Variants of a minibinder for the exodeoxyribonuclease 7 small subunit

The starting design was a helical minibinder of 93 residues, modelled against the small subunit of bacterial exodeoxyribonuclease 7. All structures and effects described here were computed, and none was measured.

Target sequence: MSKRTFESAMKRLEEIVSALEQGNLTLEQSLKMYEEGVELTKFCSSKLEEAESKIKLLSKNRDAFEVKSTDL

Starting binder sequence: SSLSSRVRSRFRRLAISLVNDIMEYLLEARPDDEELRKDFEKIIELSKKSPKEMLKFLEEKKEKWIKKFKEDGASEDEIELLEMMYDMLEWLA

The two are predicted to dock like this:
Amino acid sequence: MSKRTFESAMKRLEEIVSALEQGNLTLEQSLKMYEEGVELTKFCSSKLEEAESKIKLLSKNRDAFEVKSTDL
Amino acid sequence: SSLSSRVRSRFRRLAISLVNDIMEYLLEARPDDEELRKDFEKIIELSKKSPKEMLKFLEEKKEKWIKKFKEDGASEDEIELLEMMYDMLEWLA
Repeated sequence: MSKRTFESAMKRLEEIVSALEQGNLTLEQSLKMYEEGVELTKFCSSKLEEAESKIKLLSKNRDAFEVKSTDL
Repeated sequence: SSLSSRVRSRFRRLAISLVNDIMEYLLEARPDDEELRKDFEKIIELSKKSPKEMLKFLEEKKEKWIKKFKEDGASEDEIELLEMMYDMLEWLA
């Protein structure tokens, strides 16, 4: 079974949005791509929310000692 | 200007913030691991200079660090954060 990652889902979502913007699709093609795009948006948002929630939980469990980090 | 560009910008900002938070957490969990710190600093340096070189560096280091975290007894949550960080960085590159 193929494994969906945040990277692959984002790349596919970017392709879908670009294709829908170009307007060269039949109605049937557009509806299928829109449905896939909605699902990918939900997936990508869920992955980011999972990471944020996990960090918040883990950071609270360690709150006795804080160390500043270097930012990107 | 396109909608695809706006989607990318929204998710990019969120991913960058989360990667920074993950790096901070993992470094604080492993304060004496100088190799981890150097590799994370290298990722940050490359992200500013050359995203293609960052992607190559990530590919070289990902399996090593996942394996080492498992060998060191890191929690499942820590391993998942590391994997999520790499996944986001691979997309950001």

The binder lay against the target's helices through its own helices 1 and 4. Binder F11, M88 and W91 gathered around a nonpolar patch formed by target F6, M10 and L48, while binder L18, I22, Y25 and L81 followed the target from L48 to R62. The binder's N-terminal loop reached target V17 and E21, and salt bridges formed with target E14, K54 and R62. Each step mutated the binder and was compared with the parent sequence, the best design up to that point.

Step 1 changed Y to D at position 25, in helix 1, where the tyrosine had rested against target L58 and R62. Computed binding went down, and the mutation was dropped. The variant could not be placed reliably on the target. Aspartate might pair with an arginine, but it probably could not replace the broad ring that covered the leucine.

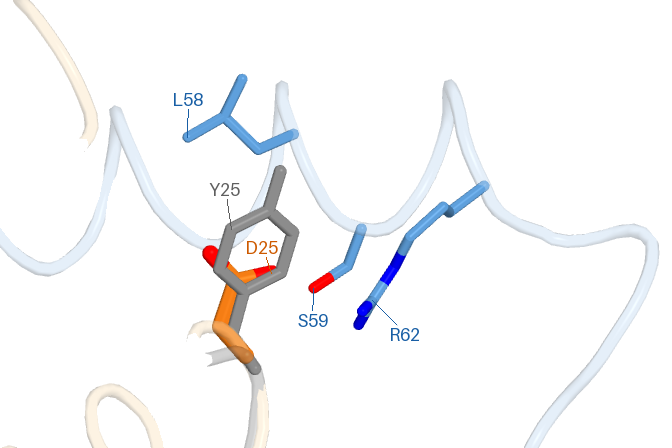
Y to D at position 25, overlaid on the parent's pose, with the old side chain in gray, the new one in orange and target L58, S59 and R62 in blue. In every panel, a dashed line is a polar contact in that particular model; the description keeps to bonds found in a majority of the models.

Step 2 combined F to P at position 11, L to M at position 18 and E to V at position 90. In helix 1, F11 had touched target F6, M10, C44 and L48, and L18 had met target L48 and E52. In helix 4, E90 had sat near the like charge of target E7. The set was predicted to destabilize the complex and was discarded. No dependable pose emerged. Proline may have disrupted helix 1, though its effect was not isolated.

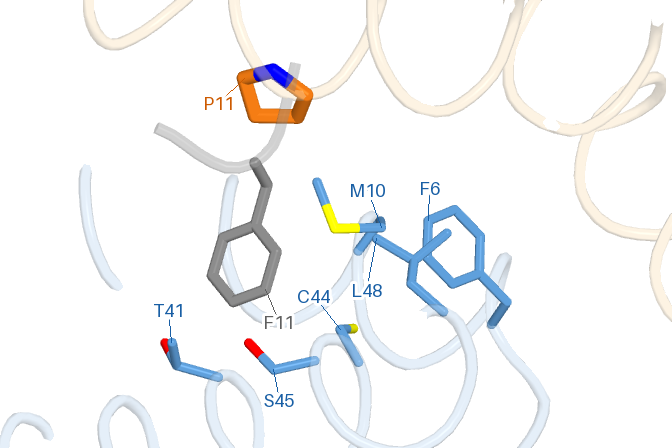
F to P at position 11, with target F6, M10, C44 and L48.

Step 3 made S to M at position 4, F to V at position 11 and L to F at position 18. The loop residue S4 had touched target V17 and made a backbone hydrogen bond with target E21, while F11 and L18 shared target L48. The calculation disfavored the combination, so the parent sequence stood. With the binding mode uncertain and three contact residues altered, no single mutation could be blamed.

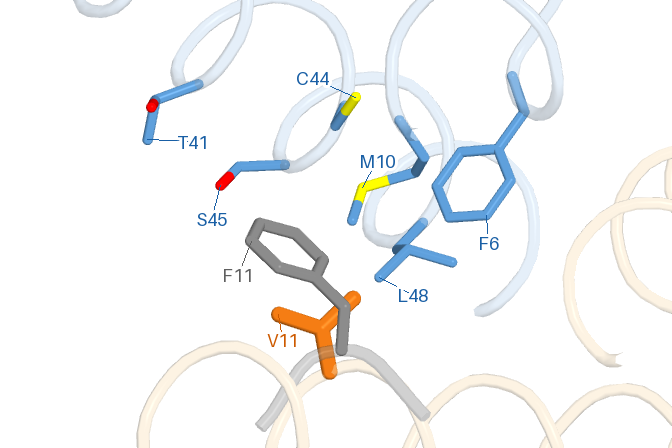
F to V at position 11, superimposed on the parent's pose beside target F6, M10, C44 and L48.

Step 4 changed only F to L at position 11, replacing the ring that lay among target F6, M10, C44 and L48. This was predicted to weaken binding and was not kept. The model gave no convincing placement. Since leucine is also nonpolar, the starting arrangement seemed sensitive to side-chain shape here.

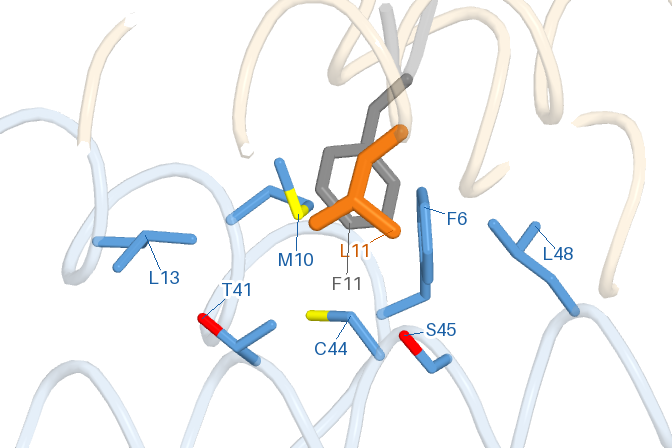
F to L at position 11, among target F6, M10, L13, C44 and L48.

Step 5 changed I to W at position 44, a helix 2 site with no consistent target contact. The mutation was predicted to be neutral, and the parent sequence was retained. Tryptophan formed no lasting contact either, which probably explained why its bulk mattered so little.

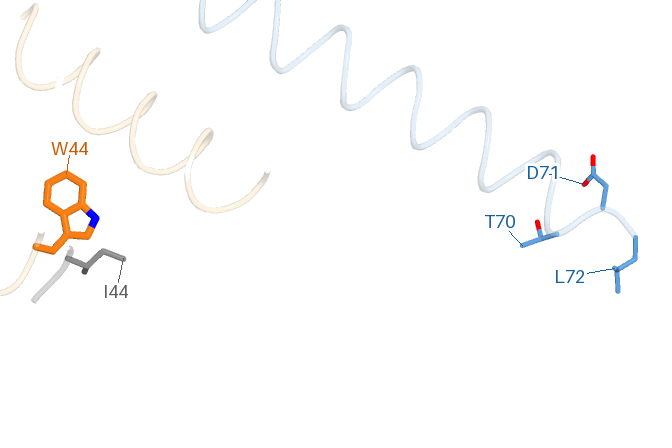
I to W at position 44, with target T70, D71 and L72.

Step 6 paired F to V at position 11 with D to K at position 77. F11 had occupied the nonpolar patch, and D77, in helix 4, had touched target L58 and formed a salt bridge with target K54. Computed binding fell, and neither mutation was retained. The pose was unresolved. A lysine facing target K54 could turn attraction into repulsion, but the two mutations were not separated.

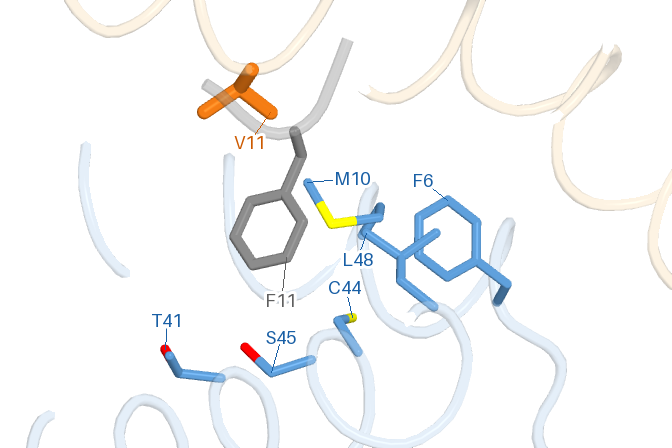
F to V at position 11, laid over the parent's pose near target F6, M10, C44 and L48.

Step 7 introduced S to T at position 2, R to I at position 8 and E to F at position 90. S2 had grazed target E21, R8 in helix 1 had formed a salt bridge with target E14, and E90 had lain close to target E7. Together they were predicted to strengthen binding greatly, and the variant became the parent sequence. I8 lay against target L13, E14 and V17, F90 rested on target E7, and T2 brushed target Y34. Binder L3 now reached target Y34 and G37, while binder V7 lost target L13. Better nonpolar coverage and relief of charge repulsion plausibly outweighed the lost salt bridge, although the credit belonged to the set.

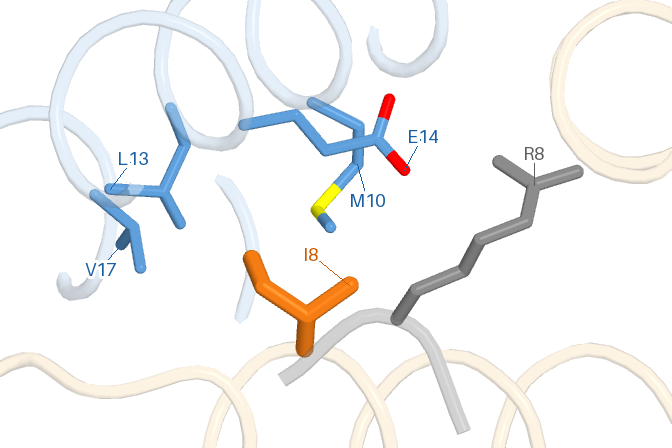
R to I at position 8, with target M10, L13, E14 and V17.

Step 8 changed W to K at position 91. This helix 4 tryptophan had contacted target F6, E7, M10 and E14, with a hydrogen bond to E14. The calculation strongly disfavored the mutation, and it was dropped. No reliable complex was obtained. Lysine's charge suited the nearby glutamates, but its flexible chain was probably a poor substitute for the flat indole ring.

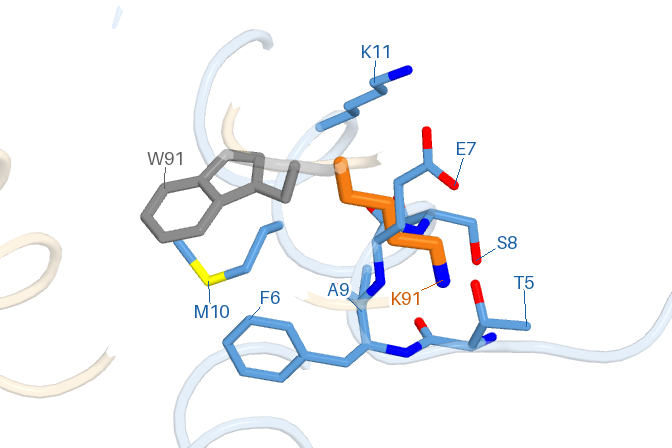
W to K at position 91, overlaid on the parent's pose with target F6, E7 and M10.

Step 9 combined T to E at position 2, Y to T at position 25 and W to R at position 91. T2 had made marginal contact with target Y34, Y25 had covered target L58 and R62, and W91 had spanned target F6, E7, M10 and E14. Computed binding dropped steeply, leaving the parent sequence in place. The variant had no well-defined pose, perhaps because aromatic packing was removed at two distant parts of the interface.

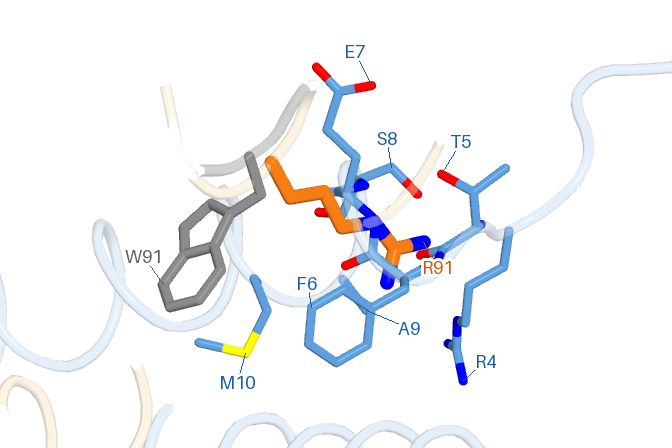
W to R at position 91, superimposed on the parent's pose near target F6, E7 and M10.

Step 10 made E to D at position 28, L to F at position 81 and F to V at position 90. E28, in helix 1, had formed a salt bridge with target R62. In helix 4, L81 had nestled against target A51, K54 and I55, and F90 against target E7. The set was predicted to be highly deleterious and was set aside. Without a trustworthy pose, a shorter acid, crowding at position 81 and reduced coverage at position 90 all remained possible causes.

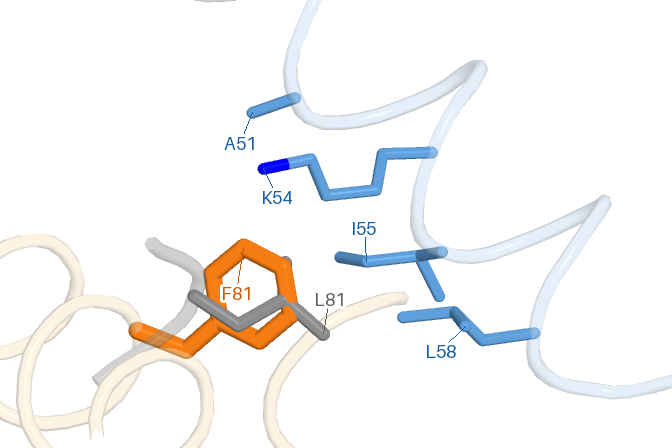
L to F at position 81, with target A51, K54, I55 and L58.

Step 11 changed L to E at position 3, where the loop leucine had leaned on target Y34 and G37. This was predicted to destabilize the complex severely, so leucine stayed. The model did not settle on a placement. Pressing a carboxylate against an uncharged surface would probably cost hydration without supplying a partner charge.

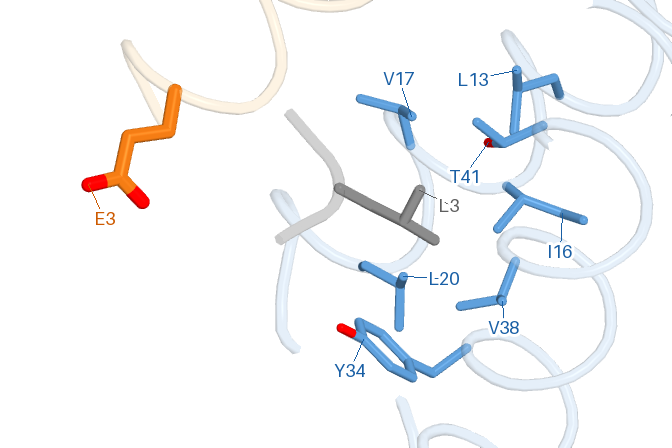
L to E at position 3, laid over the parent's pose among target V17, L20, Y34 and V38.

Step 12 made F to V at position 11 on its own. In the current parent sequence, the ring had contacted target M10, L13, T41, C44, S45 and L48. Computed binding went up, and V11 was carried forward. Valine touched only target M10, so the contacts did not explain the gain. The ring's neighbors had shifted since the start, and a smaller residue may have fitted the new arrangement more easily. Steps 3 and 6 had included this mutation, but with companions and in a different parent.

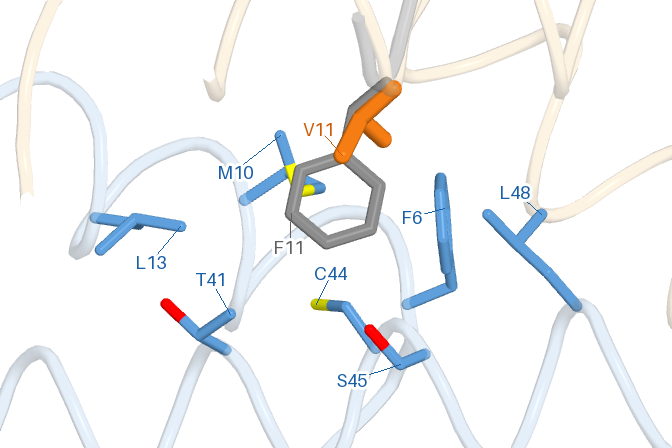
F to V at position 11, with target M10, L13, T41, C44, S45 and L48.

Step 13 changed F to L at position 90, where the ring had rested on target E7. Computed binding was essentially unchanged, and F90 remained. Leucine met the same glutamate, although binder D87 lost its packing against target F6 and its hydrogen bonds to the backbone of target F6 and E7. Either sizeable nonpolar residue appeared adequate here.

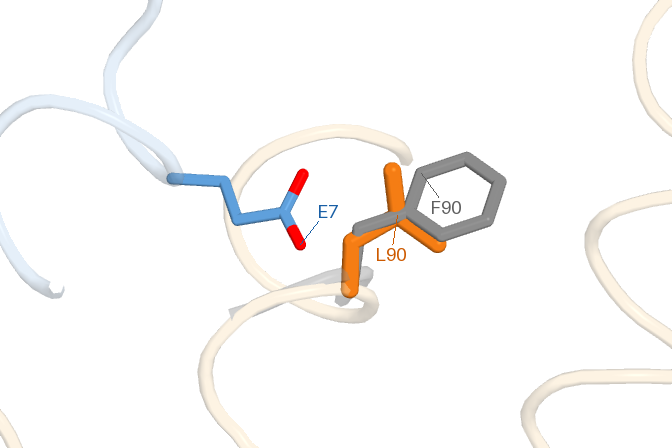
F to L at position 90, beside target E7.

Step 14 paired R to V at position 12 with D to E at position 87. R12, in helix 1, had only skimmed target E14. D87, in helix 4, had touched target T5 and F6 and hydrogen-bonded to the backbone of target F6 and E7, close to the latter's negative charge. The pair was predicted to weaken binding sharply and was not adopted. No credible pose was found. Losing a positive charge near target E14 may have mattered, but neither mutation was tested alone.

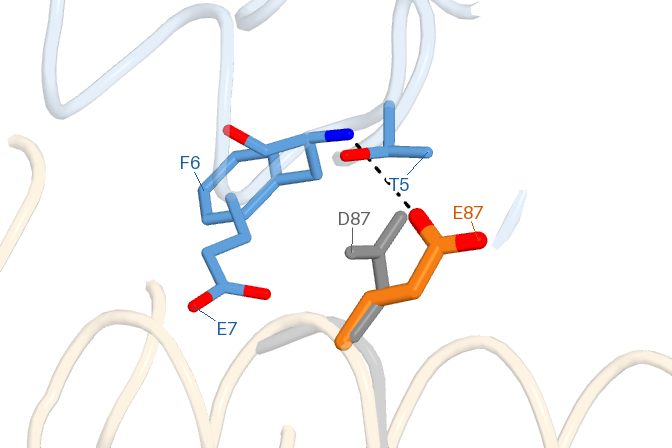
D to E at position 87, with target T5, F6 and E7.

Step 15 changed W to Q at position 91, replacing the indole that covered target F6, E7 and M10 and hydrogen-bonded to target E14. The mutation was predicted to be deleterious, and tryptophan was kept. Glutamine still reached the first three residues but lost E14. Binder R12 gained a salt bridge with target E14 and binder A15 met target F6, while binder S5 lost a backbone hydrogen bond with target E21. As with lysine, a slimmer polar side chain seemed unable to match the indole's combination of packing and hydrogen bonding.

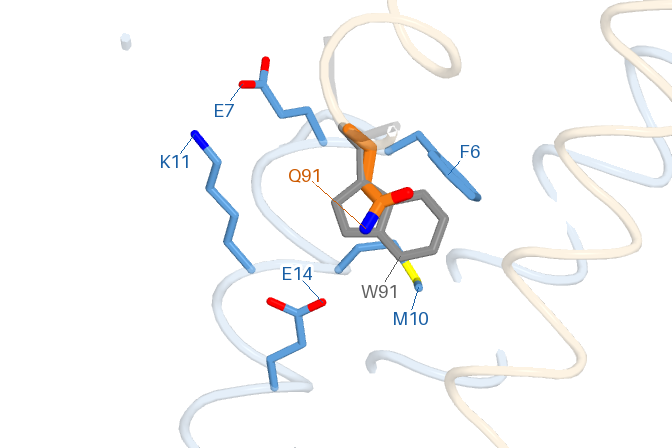
W to Q at position 91, with target F6, E7, M10 and E14.

Step 16 combined L to W at position 14 with D to E at position 87. L14, in helix 1, had touched only target L48, and D87 had engaged target T5, F6 and E7. The calculation favored the pair, and both entered the parent sequence. W14 spread across target S45, L48, E49 and E52. E87 still packed against target F6 and hydrogen-bonded to its backbone, but lost both the bond and the close like-charge approach to target E7. Binder M84 traded target A51 for F6, and binder S1 lost a backbone hydrogen bond with target Y34. Wider coverage by the indole and reduced repulsion could both have helped. The result also suggested, without proving, that replacing R12 had been the liability in step 14.

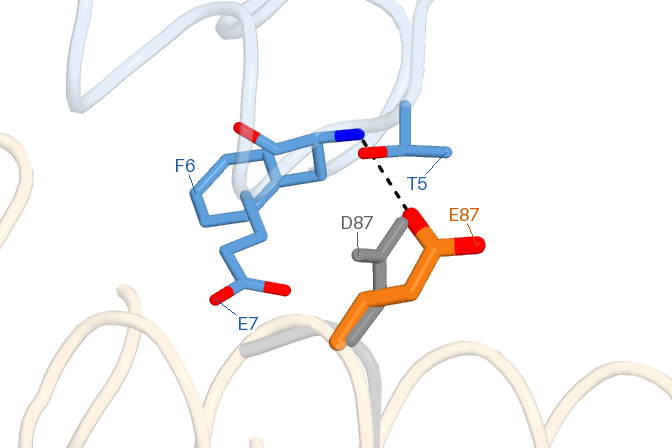
D to E at position 87, next to target T5, F6 and E7.

Step 17 made S to N at position 1 and Y to R at position 25. S1 had lain against target Y34, and Y25 against target L58 and R62, with a backbone hydrogen bond to R62. Computed binding declined, and the parent sequence was unchanged. N1 had no persistent contact. R25 touched target L58 and S59 and hydrogen-bonded to the L58 backbone, but lost target R62. Loss of the ring and repulsion between the arginines were plausible causes, though position 1 may have contributed.

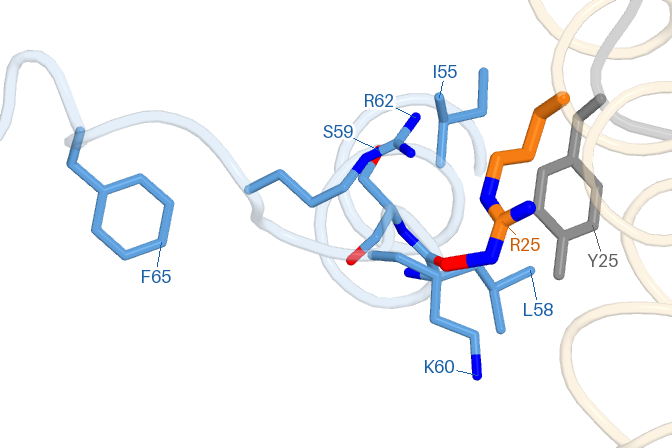
Y to R at position 25, with target L58, S59 and R62.

The best design overall was the variant from step 16, which differed from the start by carrying T2, I8, V11, W14, E87 and F90. Its interface was modelled with confidence, and it was predicted to bind far more strongly than the starting design.

Final binder sequence: STLSSRVISRVRRWAISLVNDIMEYLLEARPDDEELRKDFEKIIELSKKSPKEMLKFLEEKKEKWIKKFKEDGASEDEIELLEMMYEMLFWLA

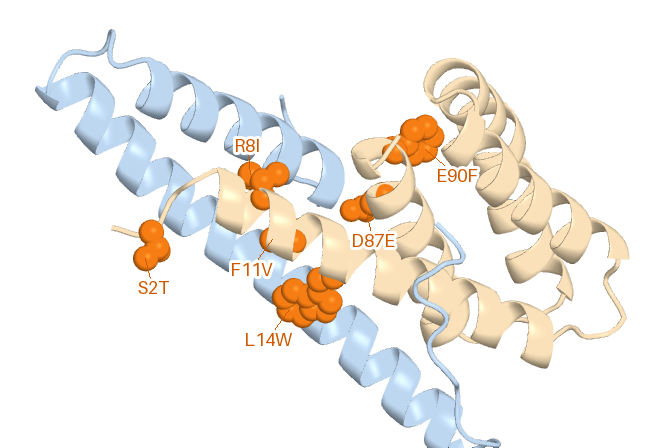
The whole final complex, with the target in pale blue, the binder in pale orange and the side chains that differ from the start as orange spheres.

For this target, the predictions favored broad nonpolar coverage of its helices, bordered by complementary charges. The clearest evidence came from single mutations, which supported binder W91 against target F6, M10 and E14, the aromatic Y25 against target L58 and R62, and the nonpolar L3 against target Y34 and G37. The preferred size at binder position 11 depended on context: phenylalanine was favored over leucine at the start, and valine over phenylalanine once the surrounding contacts had shifted.

Combined mutations supported binder I8 beside target L13 and V17, W14 over target S45 to E52, and F90 beside target E7, where leucine served about as well. The favored model also kept nonpolar binder residues at positions 18, 22, 81, 84 and 88, an acid at position 87 accepting a hydrogen bond from the backbone of target F6, binder R12 paired with target E14, and binder D77 and E80 paired with target K54, although none of these was tested in isolation. The calculations argued against charged or small polar replacements at binder positions 3, 25 and 91 and, less directly, against proline in helix 1 and like charges facing target K54 or R62.